# Shaping a minibinder against a bacterial FMN reductase

The target, a bacterial FMN reductase: MPYSFQVLGIAGSLRSGSYNRSLIKAAAELAPAGMQVVTFDRLGEIPLYNEDLEAKGDPRPVAALKTSIKEADALLIATPEYNYGMPGPLKNAIDWASRPAASTPLKGKVALIVGASPGPGGTVRAQLALRQSFVFTQTWALPGPEYALARCEDKFDANGRLTDDLSRKLLAGRLHALMDFAGRLAGHAAVV

The starting binder, 85 residues long: SNIAAAFDEEELKKIRKKLDKIFDRLGGGDFGSASDMTDNKAVFLYEHFWAVSQRTGKEYDELDKDDYDEVRDKFLYYLPFYDNN

Co-folded model of the target and the binder:
């Protein structure tokens, strides 16, 4: 199947049963025609960012992350909210991927940020923190409305599939908006 | 974009009915009638109310004027982006 729009999915949670991993899987199922969502599954392999380590060359999982970001047309990031912010491993991945600034694959990349939480708020503060990082990296996060699925326990089945009909359709809408946003930016690249 | 693509005609009618109930209770004519909106505009506006409902835990009939004003302000800010001018 030819896919003309490649999305790299990254869940900020490391545990296999996370709602945010499930949300990435739902997005892959709901992707509009011409879109493919593939996951980066190696977040937990990335060592903490360290300039001494960077000086020895990118660790293999860092190189894999950067290549995956570079090859993708857009990112889809599903983040839990820990302590009002994004998880450490997700921030760490961004720190590595932003280096070096001259060649970072994050610059100019389009992103959709989503989240799901069993608690209230649906990860909105973690999403805002991620948007703040993307201001600096010049990563083009799709603006609102936010997709922040609160009180999400009864919206997934026992196998981790998103089953709530409205939640699925609104997620599909965000994916359409992401593809349109990327297309608009590509069309406006010629405007000086 | 076609953010309304996942919704069939019956679901879009239900979305418009929900929007009109919110407008009748809280609005001052800001949006007119949801029946006059394009499918994408109606879904886009509904997404904003959905986002507030998720964040606050309120059902749509529990939204207050401040919640409505937040959606109105956000929607008018984003409208040029999604309405294609």
């Amino acid at each position: 199947m030819p896919y003309s729009f490649q999305v790299l999915g990254i869940a900020g949670s490391l545990r296999s049963g996370s709602y945010n991993r499930s949300l990435i899987k739902a997005a892959a199922e709901l992707a509009p025609a011409g879109m493919q969502v593939v996951t980066f599954d190696r977040l937990g392999e990335i060592p903490l960012y360290n300039e001494d380590l960077e000086a020895k060359g990118d660790p293999r999982p860092v190189a894999a992350l950067k290549t995956s970001i570079k090859e993708a047309d857009a990112l889809l990031i599903a983040t839990p909210e820990y302590n009002y912010g994004m998880p450490g491993p997700l921030k760490n991945a961004i720190d590595w991927a932003s280096r070096p600034a001259a060649s970072t694959p994050l610059k100019g990349k389009v992103a959709l940020i989503v989240g799901a939480s069993p608690g209230p708020g649906g990860t909105v503060r973690a999403q805002l923190a991620l948007r703040q990082s993307f201001v600096f990296t010049q990563t083009w996060a799709l603006p609102g409305p936010e997709y922040a699925l609160a009180r999400c326990e009864d919206k997934f089945d026992a196998n981790g599939r998103l089953t709530d009909d409205l939640s699925r359709k609104l997620l599909a809408g965000r994916l359409h908006a992401l593809m349109d946003f990327a297309g608009r930016l590509a069309g406006h690249a010629a405007v000086v | 974009s076609n953010i309304a693509a996942a919704f069939d005609e019956e679901e879009l009618k239900k979305i418009r009915k929900k929007l009109d109930k919110i407008f009748d209770r809280l609005g001052g004519g800001d949006f007119g009638s949801a029946s006059d909106m394009t499918d994408n505009k109606a879904v886009f506006l509904y997404e904003h109310f959905w986002a507030v409902s998720q964040r606050t835990g309120k059902e749509y009939d529990e939204l207050d004027k401040d919640d409505y004003d937040e959606v109105r302000d956000k929607f008018l800010y984003y409208l040029p982006f999604y309405d294609n001018n």

The site joins a target loop and strand, Leu142 to Arg151, with a helical face, Leu166 to Arg184. It mixes nonpolar surface and exposed backbone with charged side chains. Residues numbered above 100 here belong to the target, and all others to the binder.

Every structure and every shift in binding below is a computed prediction that no measurement has confirmed. Each step is compared with the parent sequence, the best design up to that point.

## The binder's N-terminus and central region

Binder Ile3 rests against target Gly173 and Ala177. Would isoleucine 3 to methionine be a gain or a loss for binding? A predicted loss, so the parent sequence stays. The variant cannot be placed reliably on the target, leaving no contacts to explain the result.

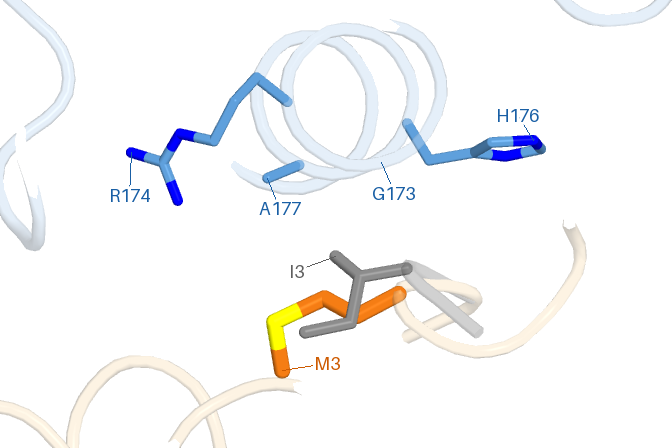
Isoleucine 3 to methionine, with the old side chain gray, the new one orange, and target Gly173, Arg174, His176 and Ala177 blue. Here and below, any dashes link polar atoms that lie close in one sampled model; the description keeps to bonds found in a majority of the models.

Gly57, in a binder loop, grazes target Arg151. Is glycine 57 to lysine a favourable change? No, it is predicted to be strongly unfavourable and is dropped. No dependable bound structure emerges. Lysine may repel Arg151, or the loop may need glycine's backbone freedom.

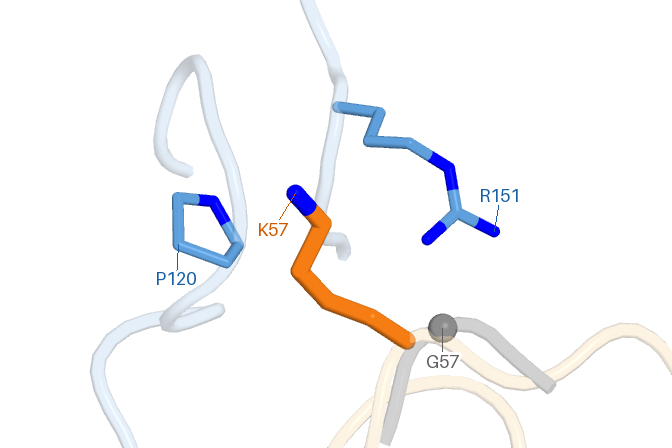
Glycine 57 to lysine, with target Pro120 and Arg151.

His48, on the binder's second helix, lies against target Pro145. Can one order histidine 48 to serine without worrying about losing binding? Yes, binding is expected to improve, and Ser48 joins the parent sequence. Serine hardly reaches Pro145, but Phe81 now meets Pro143, and Tyr82 hydrogen-bonds to that proline's backbone. The smaller side chain may let the third helix settle onto the target loop.

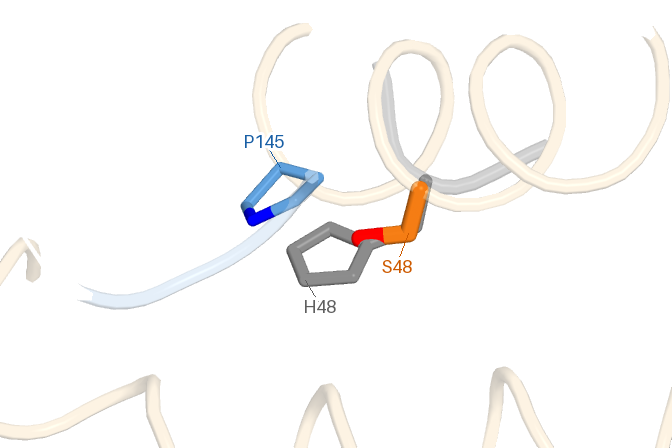
Histidine 48 to serine, with target Pro145.

## Around the binder's third helix

Tyr82 touches target Pro143, Arg174 and Ala177, hydrogen-bonding to the Pro143 backbone and to Arg174. Would tyrosine 82 to aspartate bring a gain or a loss? A computed loss, so tyrosine stays. The variant's placement is uncertain, but aspartate is probably too short to span the target's loop and helix as tyrosine does.

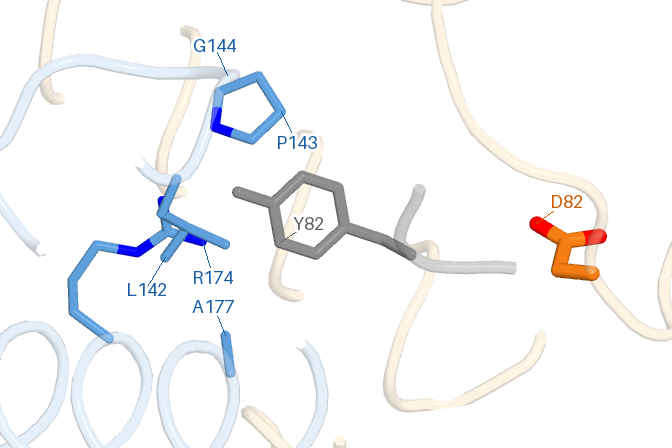
Tyrosine 82 to aspartate, overlaid on the parent's pose, with target Pro143, Arg174 and Ala177.

Glu11 forms a salt bridge with target Lys169, Tyr82 links Pro143 and Arg174, and Asn84 brushes Asp180 and Arg184. Are glutamate 11 to glycine, tyrosine 82 to leucine and asparagine 84 to glutamine favourable together? No, predicted binding falls sharply, and none is kept. No trustworthy pose results. Removing the bridging charge and the tyrosine hydroxyl could both contribute, but their effects cannot be separated.

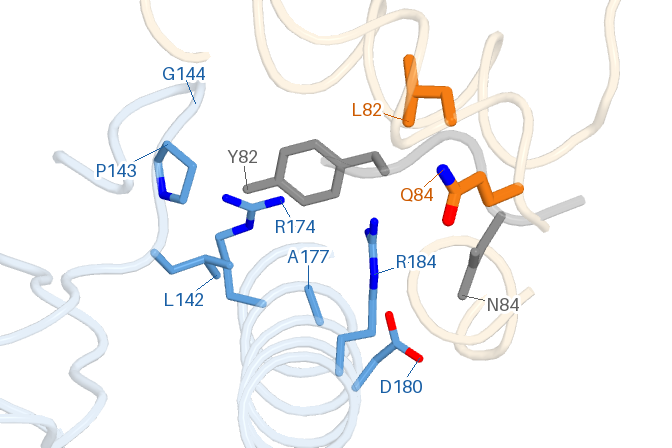
Tyrosine 82 to leucine and asparagine 84 to glutamine, overlaid on the parent's pose, with target Pro143, Arg174, Asp180 and Arg184.

Tyr68 has no lasting target contact, while Lys74 forms a salt bridge with Glu146. Can tyrosine 68 to phenylalanine and lysine 74 to methionine be made without losing binding? Yes, modelled binding improves, and both are carried forward. Neither new residue holds a steady contact. Elsewhere Phe7 meets Leu166, Phe75 meets Gly144 and the Pro80 backbone bonds to Arg184, while Ile3, Glu11 and Glu47 lose some packing. The binder seems to reseat itself, though neither substitution alone can be credited.

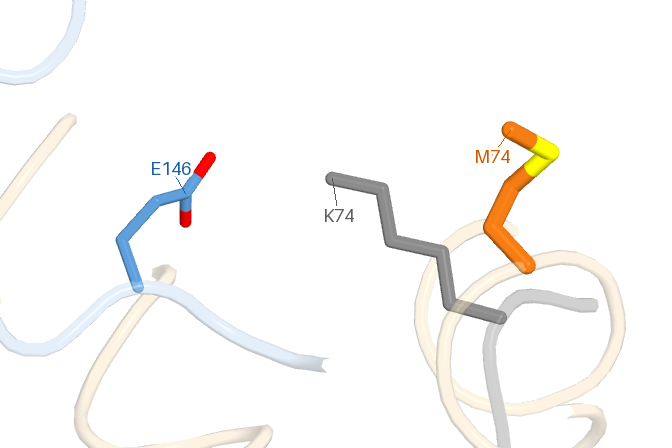
Lysine 74 to methionine, with target Glu146.

## Along the target helix

Ile3 now sits on target Gly173, and Lys18 has no regular partner on the target. Would isoleucine 3 to methionine with lysine 18 to glutamate be a gain or a loss? A large predicted loss, and the pair is discarded. Met3 keeps Gly173, and Glu18 stays unengaged. Ser1 and Phe7 lose packing, Ala6 shifts from Lys169 to Ala172, and Glu11 and Tyr82 gain packing. These exchanges do not explain so large a drop.

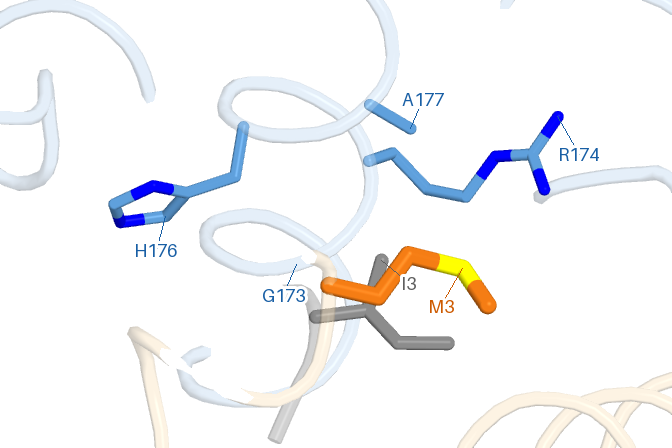
Isoleucine 3 to methionine, with target Gly173 and Ala177.

Asn2 skims target His176, Ile3 touches Gly173, and Ser33 makes no stable contact. Is it favourable to combine asparagine 2 to glycine, isoleucine 3 to methionine and serine 33 to lysine? No, it is computed to be unfavourable, and the parent sequence stands. Gly2 lightly touches His176, Ala177 and Asp180, Met3 keeps Gly173, and Lys33 finds no partner. Ala6 and Phe81 gain backbone hydrogen bonds, perhaps outweighed by lost packing on Asp180, Lys169 and Leu166.

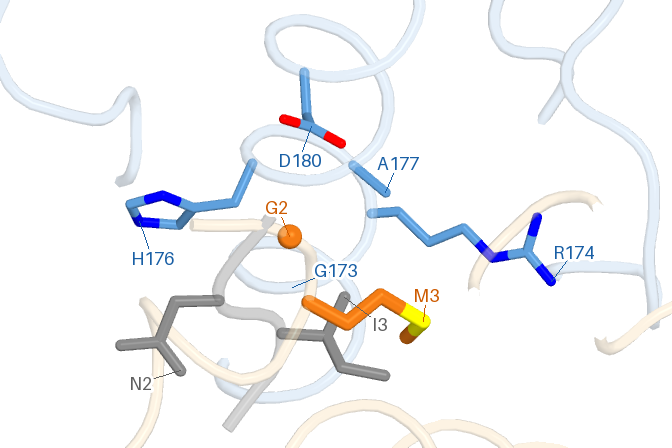
Isoleucine 3 to methionine and asparagine 2 to glycine, with target Gly173, His176, Ala177 and Asp180.

Phe44 lies on target Pro145 and Tyr46 on Leu166, while Phe23 and Ser33 lack steady contacts. Can one order phenylalanine 23 to leucine, serine 33 to lysine, phenylalanine 44 to leucine and tyrosine 46 to leucine without sacrificing binding? Yes, binding is predicted to improve, and all four enter the parent sequence. Leu44 keeps Pro145, Leu46 meets Leu170, and the other two remain unengaged. Glu47 regains Pro145 and the Ala6 backbone bonds to Lys169, though Phe7 leaves Leu166. Leucines may fit these nonpolar patches more easily than rings, but no substitution is tested alone.

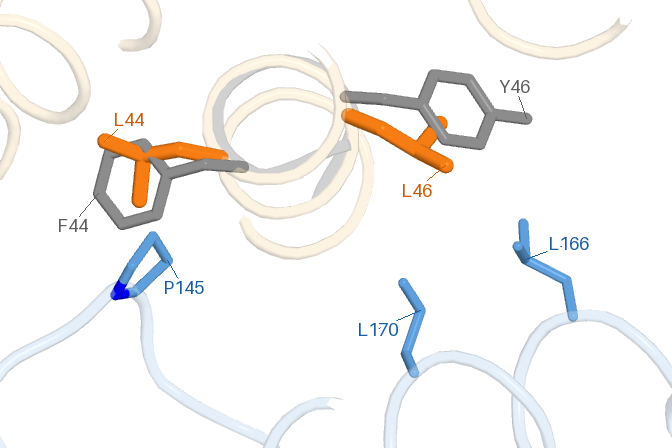
Tyrosine 46 to leucine and phenylalanine 44 to leucine, with target Pro145, Leu166 and Leu170.

## The target strand and its surroundings

Ile3 grazes the target helix, Lys41 has no steady contact, Gln54 hydrogen-bonds to the Ala150 backbone, and Tyr82 bonds to Pro143 and Arg174. Would isoleucine 3 to phenylalanine, lysine 41 to glutamate, glutamine 54 to serine and tyrosine 82 to phenylalanine add up to a gain or a loss? A large modelled loss, so none is retained. Phe3 reaches Ala177, Glu41 stays unengaged, and Ser54 bonds to the backbones of Ala148 and Ala150. Phe82 touches Pro143 and Gly144 but lacks tyrosine's hydrogen bonds, and Phe81 leaves Leu142 and Phe181. A loosened third helix is one plausible cause.

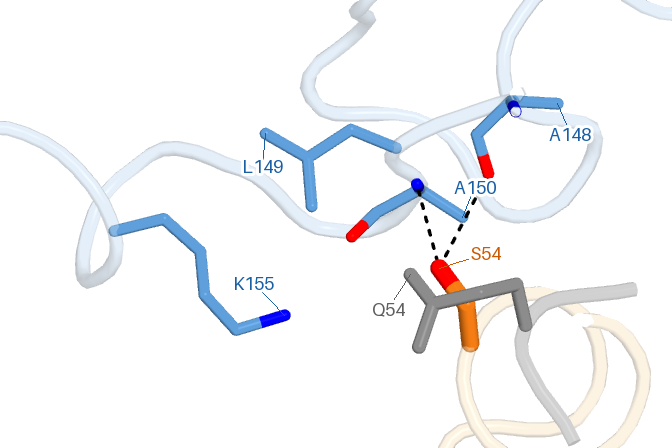
Glutamine 54 to serine, with target Ala148, Leu149, Ala150 and Lys155.

Trp50 nestles among target Tyr147, Leu149, Leu166, Ser167 and Leu170, while Ile3 skims the helix and Gln54 bonds to Ala150. Are isoleucine 3 to tryptophan, tryptophan 50 to isoleucine and glutamine 54 to leucine favourable? No, they are strongly unfavourable in the prediction and are set aside. Trp3 reaches Leu142, Arg174 and Ala177, and Leu54 meets Val124 and Ala148, but Ile50 only brushes Leu166 and Leu170. The new packing probably cannot replace the broad indole ring and the glutamine's hydrogen bond.

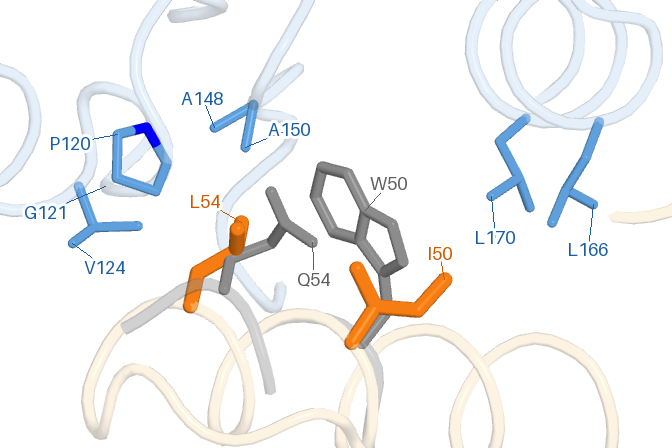
Glutamine 54 to leucine and tryptophan 50 to isoleucine, with the old binder overlaid on the new pose, near target Val124, Ala148, Leu166 and Leu170.

Ala5 leans on target His176. Can alanine 5 to glycine be made without losing binding? Yes, binding is expected to hold about steady, though the parent sequence keeps alanine. Gly5 scarcely reaches His176, while Ser1 bonds to Asp180, Ile3 meets Ala177 and Trp50 meets Ala148. These gains may offset the missing methyl group.

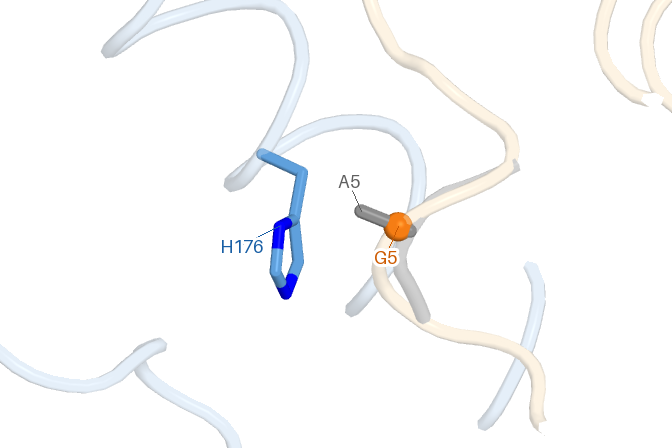
Alanine 5 to glycine, with target His176.

Gln54 hydrogen-bonds to the target backbone at Ala150. Would glutamine 54 to isoleucine, by itself, be a gain or a loss? A predicted loss, so glutamine remains. Ile54 presses against Leu149 and Ala150, and its backbone bonds to Arg151, but its side chain cannot hydrogen-bond. Tyr82 also loses its bond to Arg174. The strand's exposed backbone seems to prefer a polar partner.

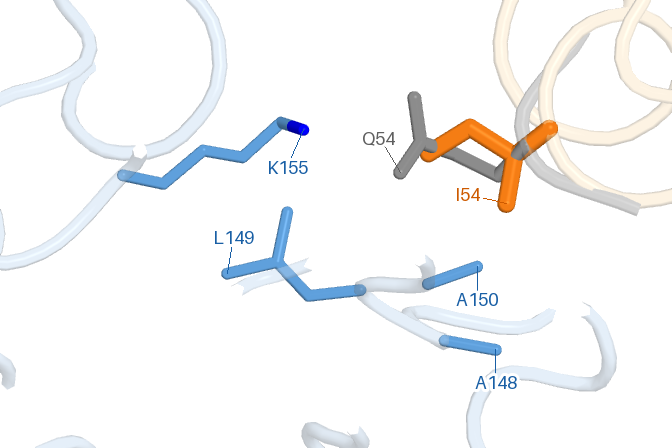
Glutamine 54 to isoleucine, with target Ala148, Leu149 and Ala150.

## The target loop and the binder's N-terminus

Leu44 covers target Pro145, Leu46 touches Leu170, and Arg55 forms a salt bridge with Glu146. Is the combination of leucine 44 to aspartate, leucine 46 to tyrosine and arginine 55 to glutamine favourable? No, computed binding is far weaker, and it is dropped. No reliable complex emerges. Placing a charge against proline and removing the salt bridge are both plausible costs.

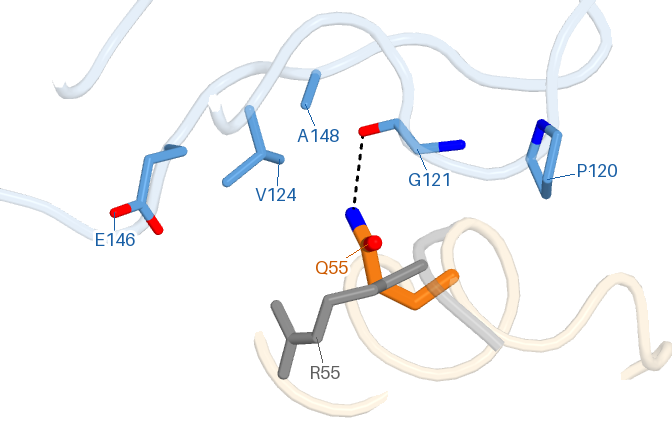
Arginine 55 to glutamine, with target Val124, Glu146 and Ala148.

Asn2 makes only glancing contact with target His176, as does Ile3 with Gly173, Arg174 and Ala177, and Tyr60 with Leu166. Can one order asparagine 2 to glycine, isoleucine 3 to methionine and tyrosine 60 to phenylalanine without giving up binding? Yes, predicted binding improves, and all three are kept. The Gly2 backbone bonds to Asp180, Met3 settles on Gly173, and Phe60 still grazes Leu166. Glycine's flexibility may permit the new bond. The first two substitutions also appear in an earlier losing step, so Phe60 or the changed parent sequence probably matters.

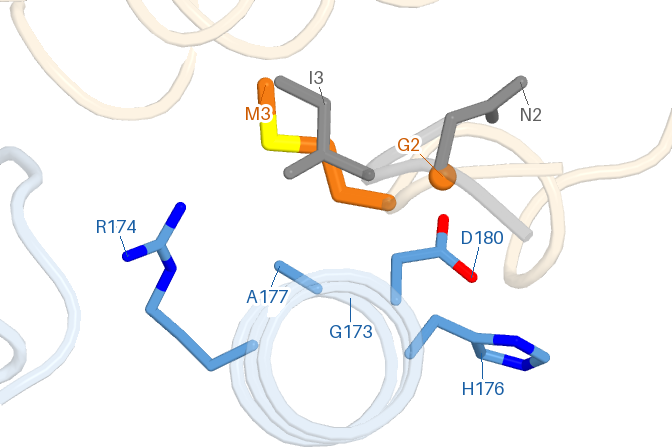
Isoleucine 3 to methionine and asparagine 2 to glycine, with target Gly173, His176 and Asp180.

Ala51 sits against target Glu146. Would alanine 51 to histidine be a gain or a loss? A large predicted loss, so alanine stays. His51 bonds to the Glu146 backbone, and Met3 and Glu47 gain packing, but Leu44 leaves Pro145, Leu46 leaves Leu170 and Tyr78 leaves Pro143. The bulkier ring probably wedges the binder out of its close fit.

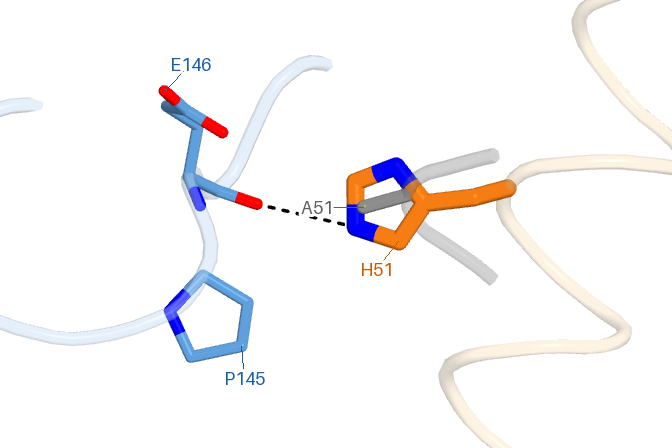
Alanine 51 to histidine, with target Pro145 and Glu146.

## The whole interface

The best design, predicted to bind far better than the start and with a confidently modelled interface: SGMAAAFDEEELKKIRKKLDKILDRLGGGDFGKASDMTDNKAVLLLESFWAVSQRTGKEFDELDKDDFDEVRDMFLYYLPFYDNN

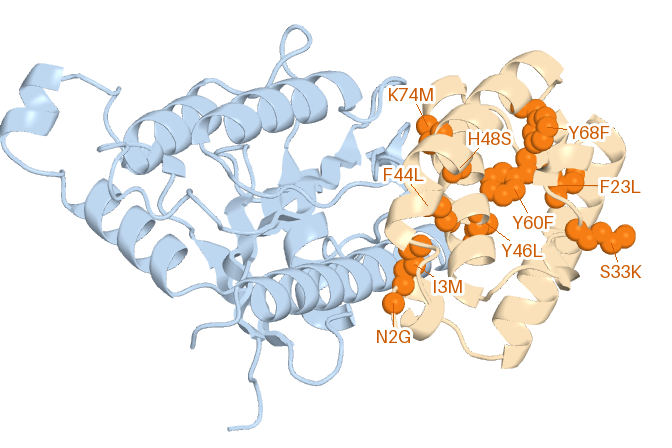
The final complex, with the target pale blue, the binder pale orange and side chains that differ from the start as orange spheres.

What does this target want from a binder? The predictions favour a broad aromatic side chain at binder position 50, spanning the target's strand and helix, with leucines at 44 and 46 covering Pro145, Leu166 and Leu170. They favour glutamine at 54, bonding to the Ala150 backbone, and tyrosine at 82, bonding to Pro143 and Arg174, with Tyr78 and Phe81 lining the target loop. Glu11, Glu47 and Arg55 pair with target Lys169, Arg174 and Glu146, although none is tested alone, and the salt bridge from position 74 appears dispensable.

Small side chains are preferred at 48 and 51, facing Pro145 and Glu146, while the best choice at 2 and 3 depends on the rest of the sequence. The predictions argue against bulk at 51, lysine at 57, a nonpolar side chain at 54 and the replacements tried for Tyr82. A new contact is worth little in these models if it unseats those around it.